User: How can a helical minibinder grip a site that mixes exposed hydrophobic rings with charged side chains and polar loop backbone? The target is 30S ribosomal protein S8p from Candidatus Micrarchaeota.

Target: MVDKVADAINTIKTNERIGRVECDVPSNKLIKSILEILKSNNYIEGFEEFSVRYKKFLKIKLSNKINGIGVIKPRFTVSKSNMTKYEEMYIPSKDFGMLVISTTEGLLTNKEARAKNIGGSLIMYIY

Starting binder: QKKKIKEKIVKILDKIIRILEIISRIIIRELKEAKDPEEKAYLIKKLKKIQEYKRAVKRLKRKQ

Co-folded model of the target and the binder:
């Protein structure tokens, strides 16, 4: 099964590493939500949707602020009680980096999920 | 030739970027092991500064 999120994240990772100013990924509702979180947390400058024929893509403007990024498999269930375990596993510090968690209220960062006392499924990390 | 000089400059800038990446990895490793909040804050500040330098060097590389 093709993992569109993993493919998009690897594209971002590769293009950030080689120093490109932008990269394109196929458009997907979940990927758009992830990019909104990355933009809001200043990991990317932004993104724009565009079409080629009948396919939609996202043009991501890179800012070279990503030190590490990856998807988390399997999507472990997390809550306030076990969040620290995953923060220590995947990011350097809860103050340097973030986890993205799928919750009933949408995608939240680890900090947002803690503040709302809401659990969910781990999707990815970035730092 | 002008093109050869730019190629040498790009190679030097690439070396600098690699060194900054190595320093970043060392700082990240130290940050993962740090327990003291003041030490963590210091390491985060250093890491952000290294990112600034890396961005500046990458901008110079693109202008070549």
């Amino acid at each position: 099964m093709v993992d569109k999120v993993a493919d998009a994240i690897n594209t971002i990772k590769t293009n950030e590493r080689i120093g490109r100013v932008e990269c394109d990924v196929p458009s997907n509702k979940l990927i758009k939500s992830i990019l909104e979180i990355l933009k809001s947390n200043n990991y990317i400058e932004g993104f724009e949707e565009f079409s080629v024929r009948y396919k939609k893509f996202l043009k991501i403007k890179l800012s070279n602020k990503i030190n590490g990024i990856g998807v988390i498999k399997p999507r472990f269930t997390v809550s306030k009680s076990n969040m620290t375990k995953y923060e220590e596993m995947y990011i350097p510090s809860k103050d340097f980096g973030m986890l993205v968690i799928s919750t009933t209220e949408g995608l939240l960062t680890n900090k947002e999920a803690r503040a709302k006392n809401i659990g969910g499924s781990l999707i990815m990390y970035i730092y | 030739q002008k093109k050869k000089i730019k190629e040498k400059i790009v190679k030097i800038l690439d070396k600098i970027i690699r060194i900054l990446e190595i320093i970043s990895r060392i700082i990240i490793r130290e940050l993962k092991e740090a327990k003291d909040p003041e030490e963590k804050a210091y390491l985060i500040k250093k890491l952000k500064k290294i990112q600034e330098y890396k961005r500046a060097v990458k901008r110079l590389k693109r202008k070549q």

Expert: It has to cover nonpolar surface while compensating any polar groups it takes out of water. Every structure and binding change here is computed by a prediction model rather than measured. Each round mutates the incumbent, the best binder so far.

User: In binder helix 1, L31 touches target P92, S93 and F96, and K32 touches P92. In helix 2, I44 meets target D95 and F96. How do L31Y, K32D and I44P alter the interaction?

Expert: The predicted interaction is diminished, so the starting binder stays. No reliable pose emerges. Proline may disrupt helix 2, though any of the three could contribute.

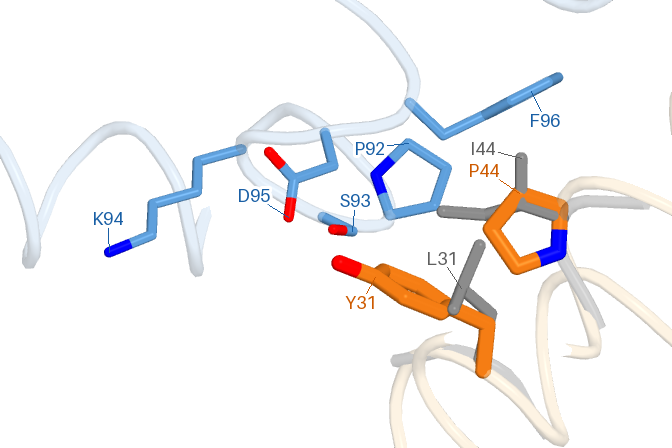
L31Y and I44P overlaid on the earlier pose near target P92 and F96, with old side chains gray, new ones orange and target residues blue. These views use one predicted model apiece and draw its polar contacts as dashes; the description keeps to bonds found in a majority of the models.

User: Binder I28, in helix 1, rests against target N67, P92 and Y127. Would ordering I28W with L31M and K32V give me a better binder?

Expert: No, a worse one is predicted, and its placement is uncertain. Tryptophan may be too bulky here, but its effect isn't isolated.

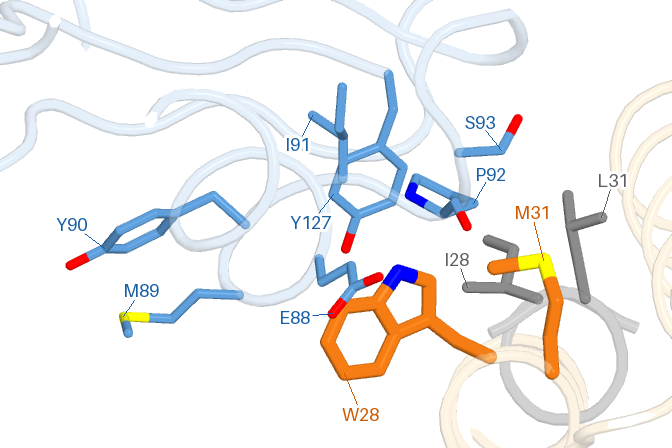
I28W and L31M beside target P92 and Y127.

User: Binder Q51, in helix 2, touches target K65 and hydrogen-bonds to its backbone. Would you expect Q51F to destabilise the complex?

Expert: No, the complex is predicted to be greatly stabilised, and this becomes the incumbent. F51 lies against target N67, F96 and Y127, suggesting that aromatic packing outweighs the lost hydrogen bond. Helix 2 gains contacts with target N64, P92 and F96, while helix 1 loses some with P92 and S93.

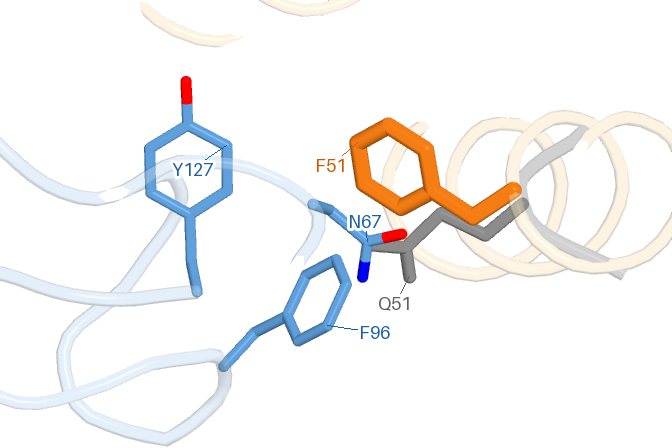
Q51F among target N67, F96 and Y127, with the old binder overlaid on the new pose.

User: Binder K32 now grazes target E88 and M89, I44 grazes target S93 and F96, and helix 2's K61 just reaches target I18. Say whether K32H, I44M and K61R raise binding.

Expert: They do in the prediction, and all carry forward. H32 hydrogen-bonds to the backbone of target E88, I91 and P92, M44 packs against target F96, and R61 against target I18. Binder K54 and R55 also gain hydrogen bonds to target N67. Histidine's compact polar ring plausibly suits exposed backbone, but the credit can't be divided.

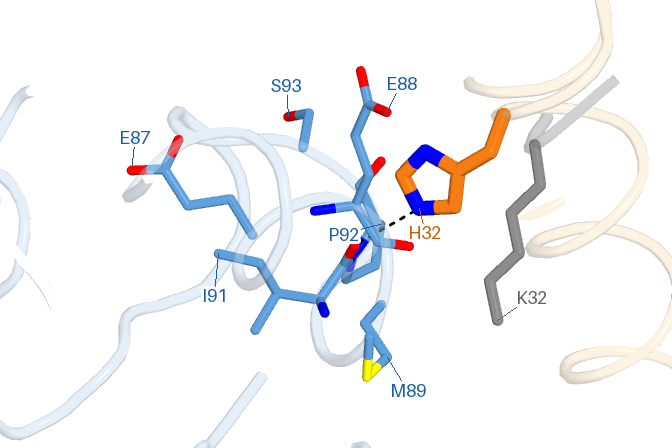
K32H beside target E88, I91 and P92.

User: Binder R55, in helix 2, also leans on target N64. What would you expect from R55Y with H32N and F51Q, which replace two residues just described?

Expert: Expect much weaker binding, with no dependable pose. Undoing the phenylalanine gain is a likely contributor.

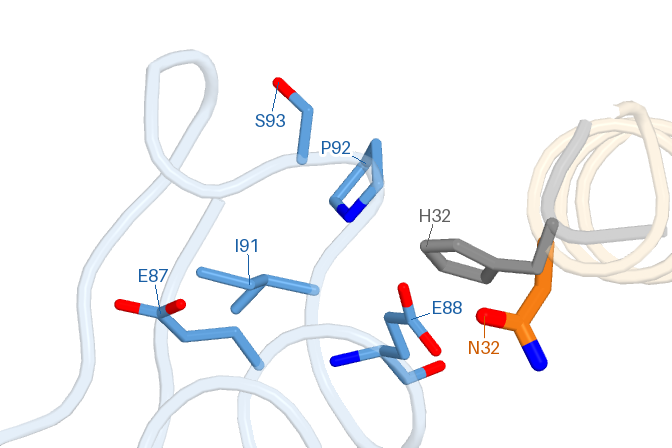
H32N overlaid on the earlier pose near target E88, I91 and P92.

User: In binder helix 2, K58 touches target R17 and hydrogen-bonds to N64 and the E16 backbone, while R62 touches target V21. How do K58R and R62G alter the interaction?

Expert: The modelled interaction is enhanced, giving a new incumbent. R58 lies along target E16 and R17 and bonds to N64 and the I66 backbone. G62 only skims target I18 and G19. Arginine's branched tip may suit this loop, but removing the side chain at 62 could matter as much.

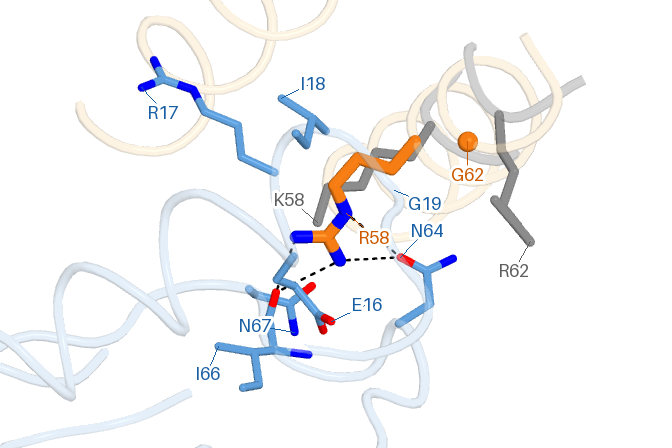
K58R and R62G near target E16, I18, N64 and I66.

User: Binder I17, in helix 1, brushes target R17, and binder R55 bonds to target N64 and N67. Would I17V with R55V be a better binder?

Expert: No, it is predicted to be worse. V55 keeps the contacts with target N64 but loses the N67 hydrogen bond, which valine's side chain cannot make. That may explain the drop, since V17 remains peripheral.

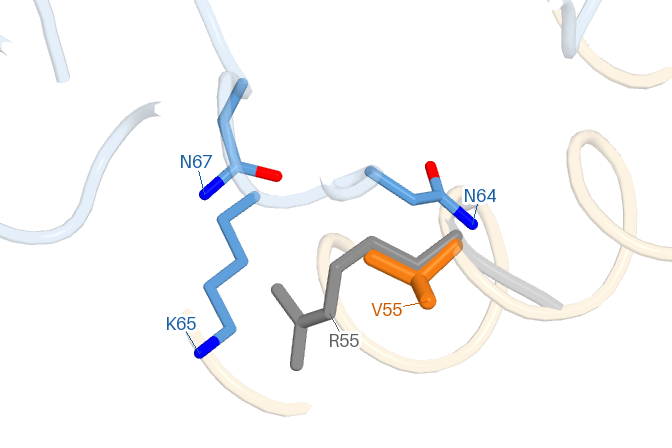
R55V beside target N64, K65 and N67.

User: Binder K6 and I22 have no lasting target contact, whereas R58 bridges target E16 and the N64 loop. Would K6R, I22A and R58K destabilise the complex?

Expert: No, predicted stability is about the same, so the incumbent stays. K58 keeps both loop hydrogen bonds and forms a salt bridge with target E16. Either long, positive side chain seems to serve.

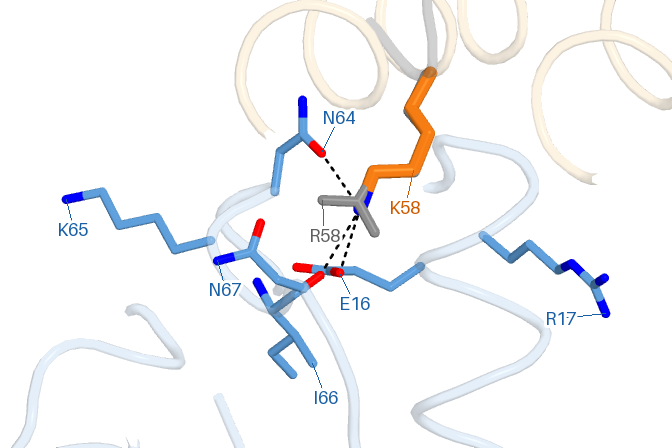
R58K beside target E16, N64 and I66.

User: Binder K48, in helix 2, lies against target F96. Does K48F raise binding?

Expert: It doesn't; predicted binding is flat, and K48 stays. F48 meets the same ring, so lysine's hydrocarbon stem may already supply enough packing.

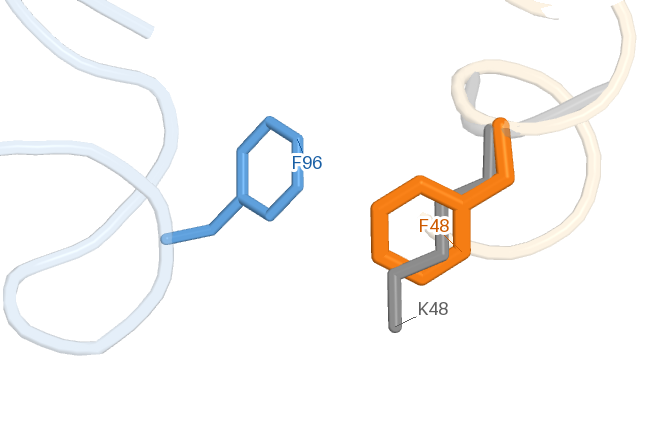
K48F beside target F96.

User: Binder E21, in helix 1, forms a salt bridge with target R17. In helix 2, L47 touches target P92 and R58 holds the target's N64 loop. What should I expect from E21P, L47M and R58I?

Expert: Expect far weaker binding. M47 reaches target F96, but binder M44 loses that contact, and the salt bridge and position 58's hydrogen bonds disappear. Those polar losses probably hurt, and proline may also distort helix 1.

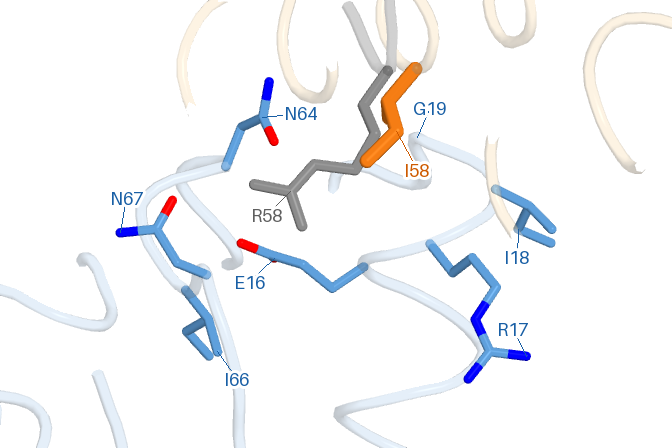
R58I near target E16, R17 and N64.

User: Binder K48 and F51 share target F96, and R58 bonds to target N64 and I66. Would ordering K48A, F51N and R58K improve on the incumbent?

Expert: No, the predicted binder is far worse, with no trustworthy pose. Since R58K is tolerated in an earlier round, suspicion falls on the lost packing at 51 and perhaps 48.

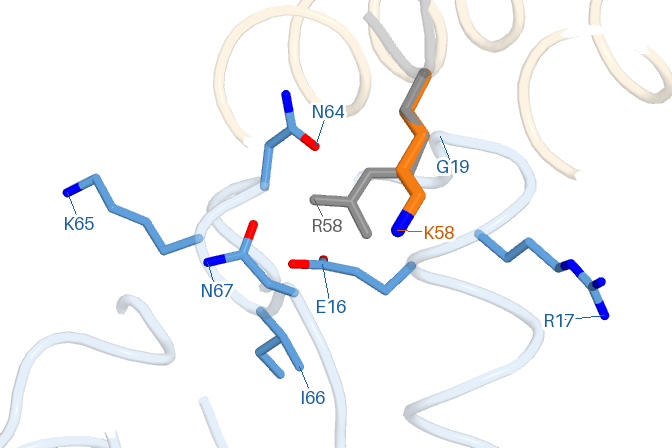
R58K overlaid on the earlier pose near target E16, N64 and I66.

User: Binder R18, in helix 1, grazes target R17, while L31 and K48 touch target P92 and F96 respectively. Would R18D, L31I and K48M destabilise the complex?

Expert: No, computed stability is roughly unchanged, and none is kept. D18 forms a salt bridge with target R17 and M48 still meets target F96, but binder I31 and M44 pack less. Gains and losses may cancel.

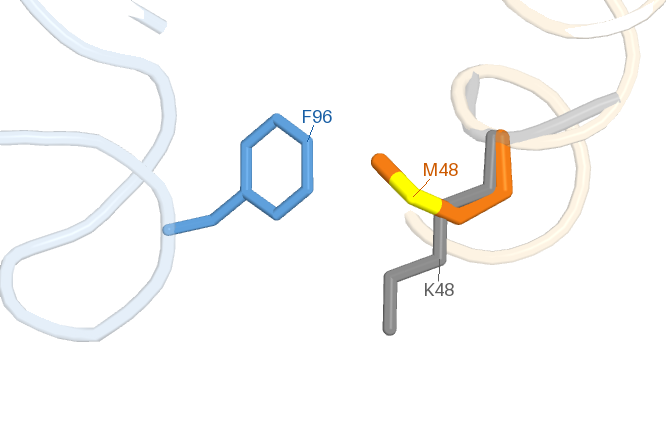
K48M beside target F96.

User: Binder K54, in helix 2, bonds to the backbone of target N67, R61 rests on target I18, and R18 skims target R17. Do R18W, K54E and R61I raise binding?

Expert: They don't; they lower predicted binding. W18 and I61 keep similar contacts, but E54 lets go, plausibly because glutamate cannot donate lysine's hydrogen bond. A new salt bridge from binder D14 to target R17 apparently doesn't compensate.

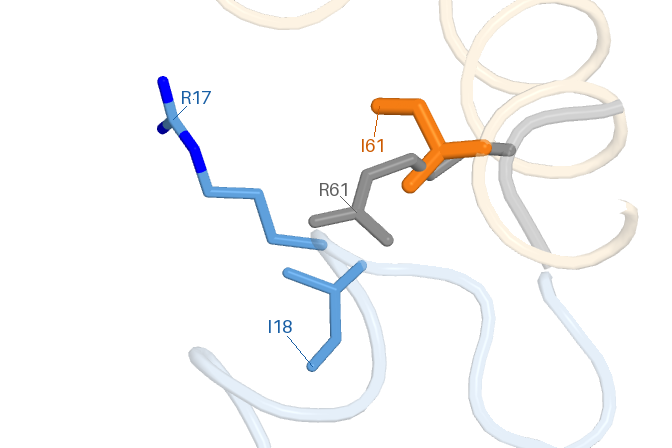
R61I beside target R17 and I18.

User: Binder I28, K48 and F51 together cover target P92, F96 and Y127. What would you expect from I28V, K48H and F51P?

Expert: Expect a large loss of binding. The pose is unresolved, but proline removes the aromatic ring and probably bends helix 2.

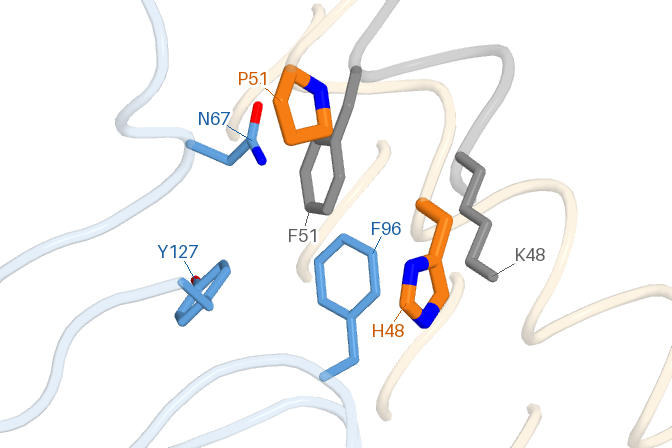
F51P and K48H overlaid on the earlier pose near target N67, F96 and Y127.

User: Binder E21 pairs with target R17, while K48 and F51 contact target F96. How do E21Q, K48E and F51N alter the interaction?

Expert: It is sharply diminished in the prediction, leaving no reliable contacts to inspect. Asparagine probably cannot replace phenylalanine's broad nonpolar face, though the charge changes may contribute.

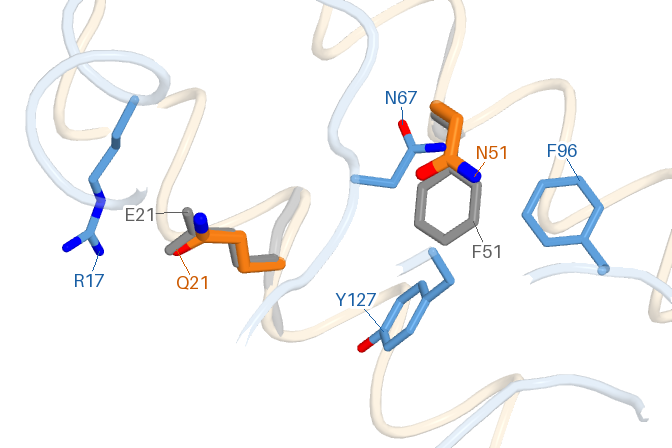
F51N and E21Q overlaid on the earlier pose near target R17, F96 and Y127.

User: Binder I17 and helix 2's R59 lightly touch target R17 and N64 respectively, and R58 bonds to the target's N64 loop. Would I17M, R58G and R59S give me a better binder?

Expert: No, a worse one is predicted. M17 packs against target R17, but G58 loses the loop hydrogen bonds and binder M44 leaves target F96. Glycine may also loosen the helix.

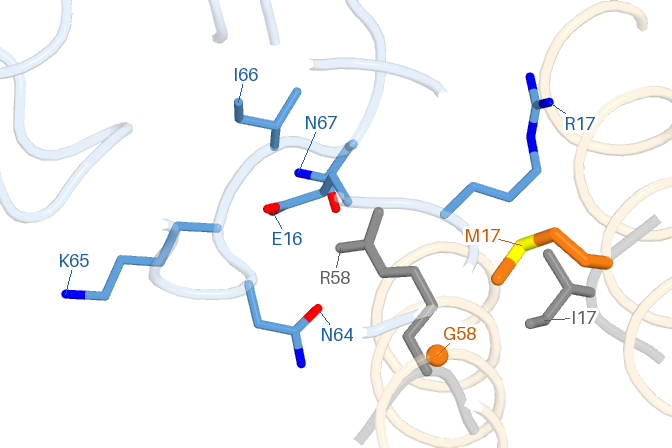
R58G and I17M near target E16, R17, N64 and I66.

User: Binder R18 brushes target R17, while R25 in helix 1 and V57 in helix 2 lack steady partners. Would R18D, R25Q and V57H destabilise the complex?

Expert: No, it is predicted to be stabilised, and all three are kept. Q25 hydrogen-bonds to target Y127, while H57 stays unengaged. Target R17 now pairs with binder D14 and D18 instead of E21, and packs against binder I17. Replacing repulsion with attraction plausibly helps, but R18D also appears in a flat round, so it can't take sole credit.

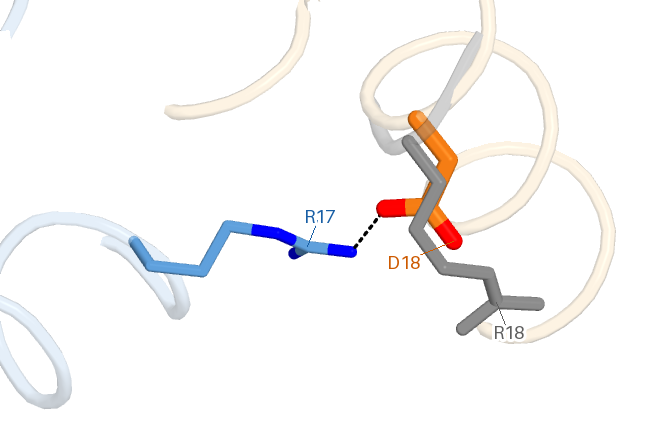
R18D beside target R17.

User: Which design comes out best, and what does this target want?

Expert: This incumbent is predicted to bind far better than the start, with a confidently modelled interface. It carries R18D, R25Q, K32H, I44M, Q51F, V57H, K58R, K61R and R62G.

Final binder: QKKKIKEKIVKILDKIIDILEIISQIIIRELHEAKDPEEKAYLMKKLKKIFEYKRAHRRLRGKQ

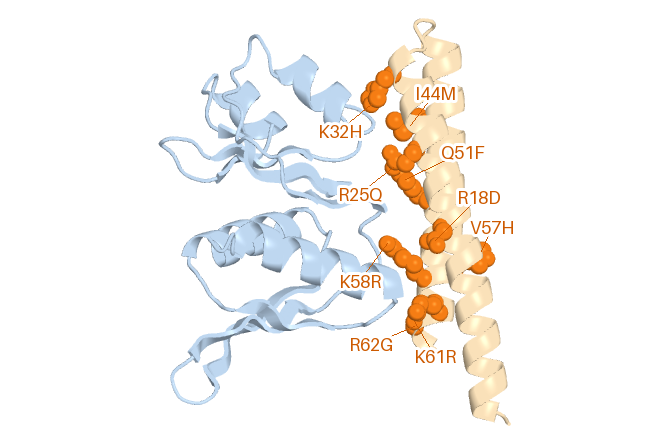
The final complex, with the target pale blue, the binder pale orange and side chains that differ from the start as orange spheres.

The predictions favor phenylalanine at binder position 51 against target N67, F96 and Y127, the only gain traced to a single mutation. Around it, nonpolar side chains at 28, 31, 44 and 47 cover target P92, F96 and Y127, while 48 accepts lysine, phenylalanine or methionine.

They also favor hydrogen-bond donors at binder 54, 55 and 58 facing the target's N64 to N67 stretch, with arginine or lysine at 58. Grouped mutations lend support to binder H32 beside exposed target backbone, Q25 near target Y127, and acidic residues at 14 and 18 around target R17. They disfavor designs that lose the ring at 51, strip those donors or put proline inside either helix.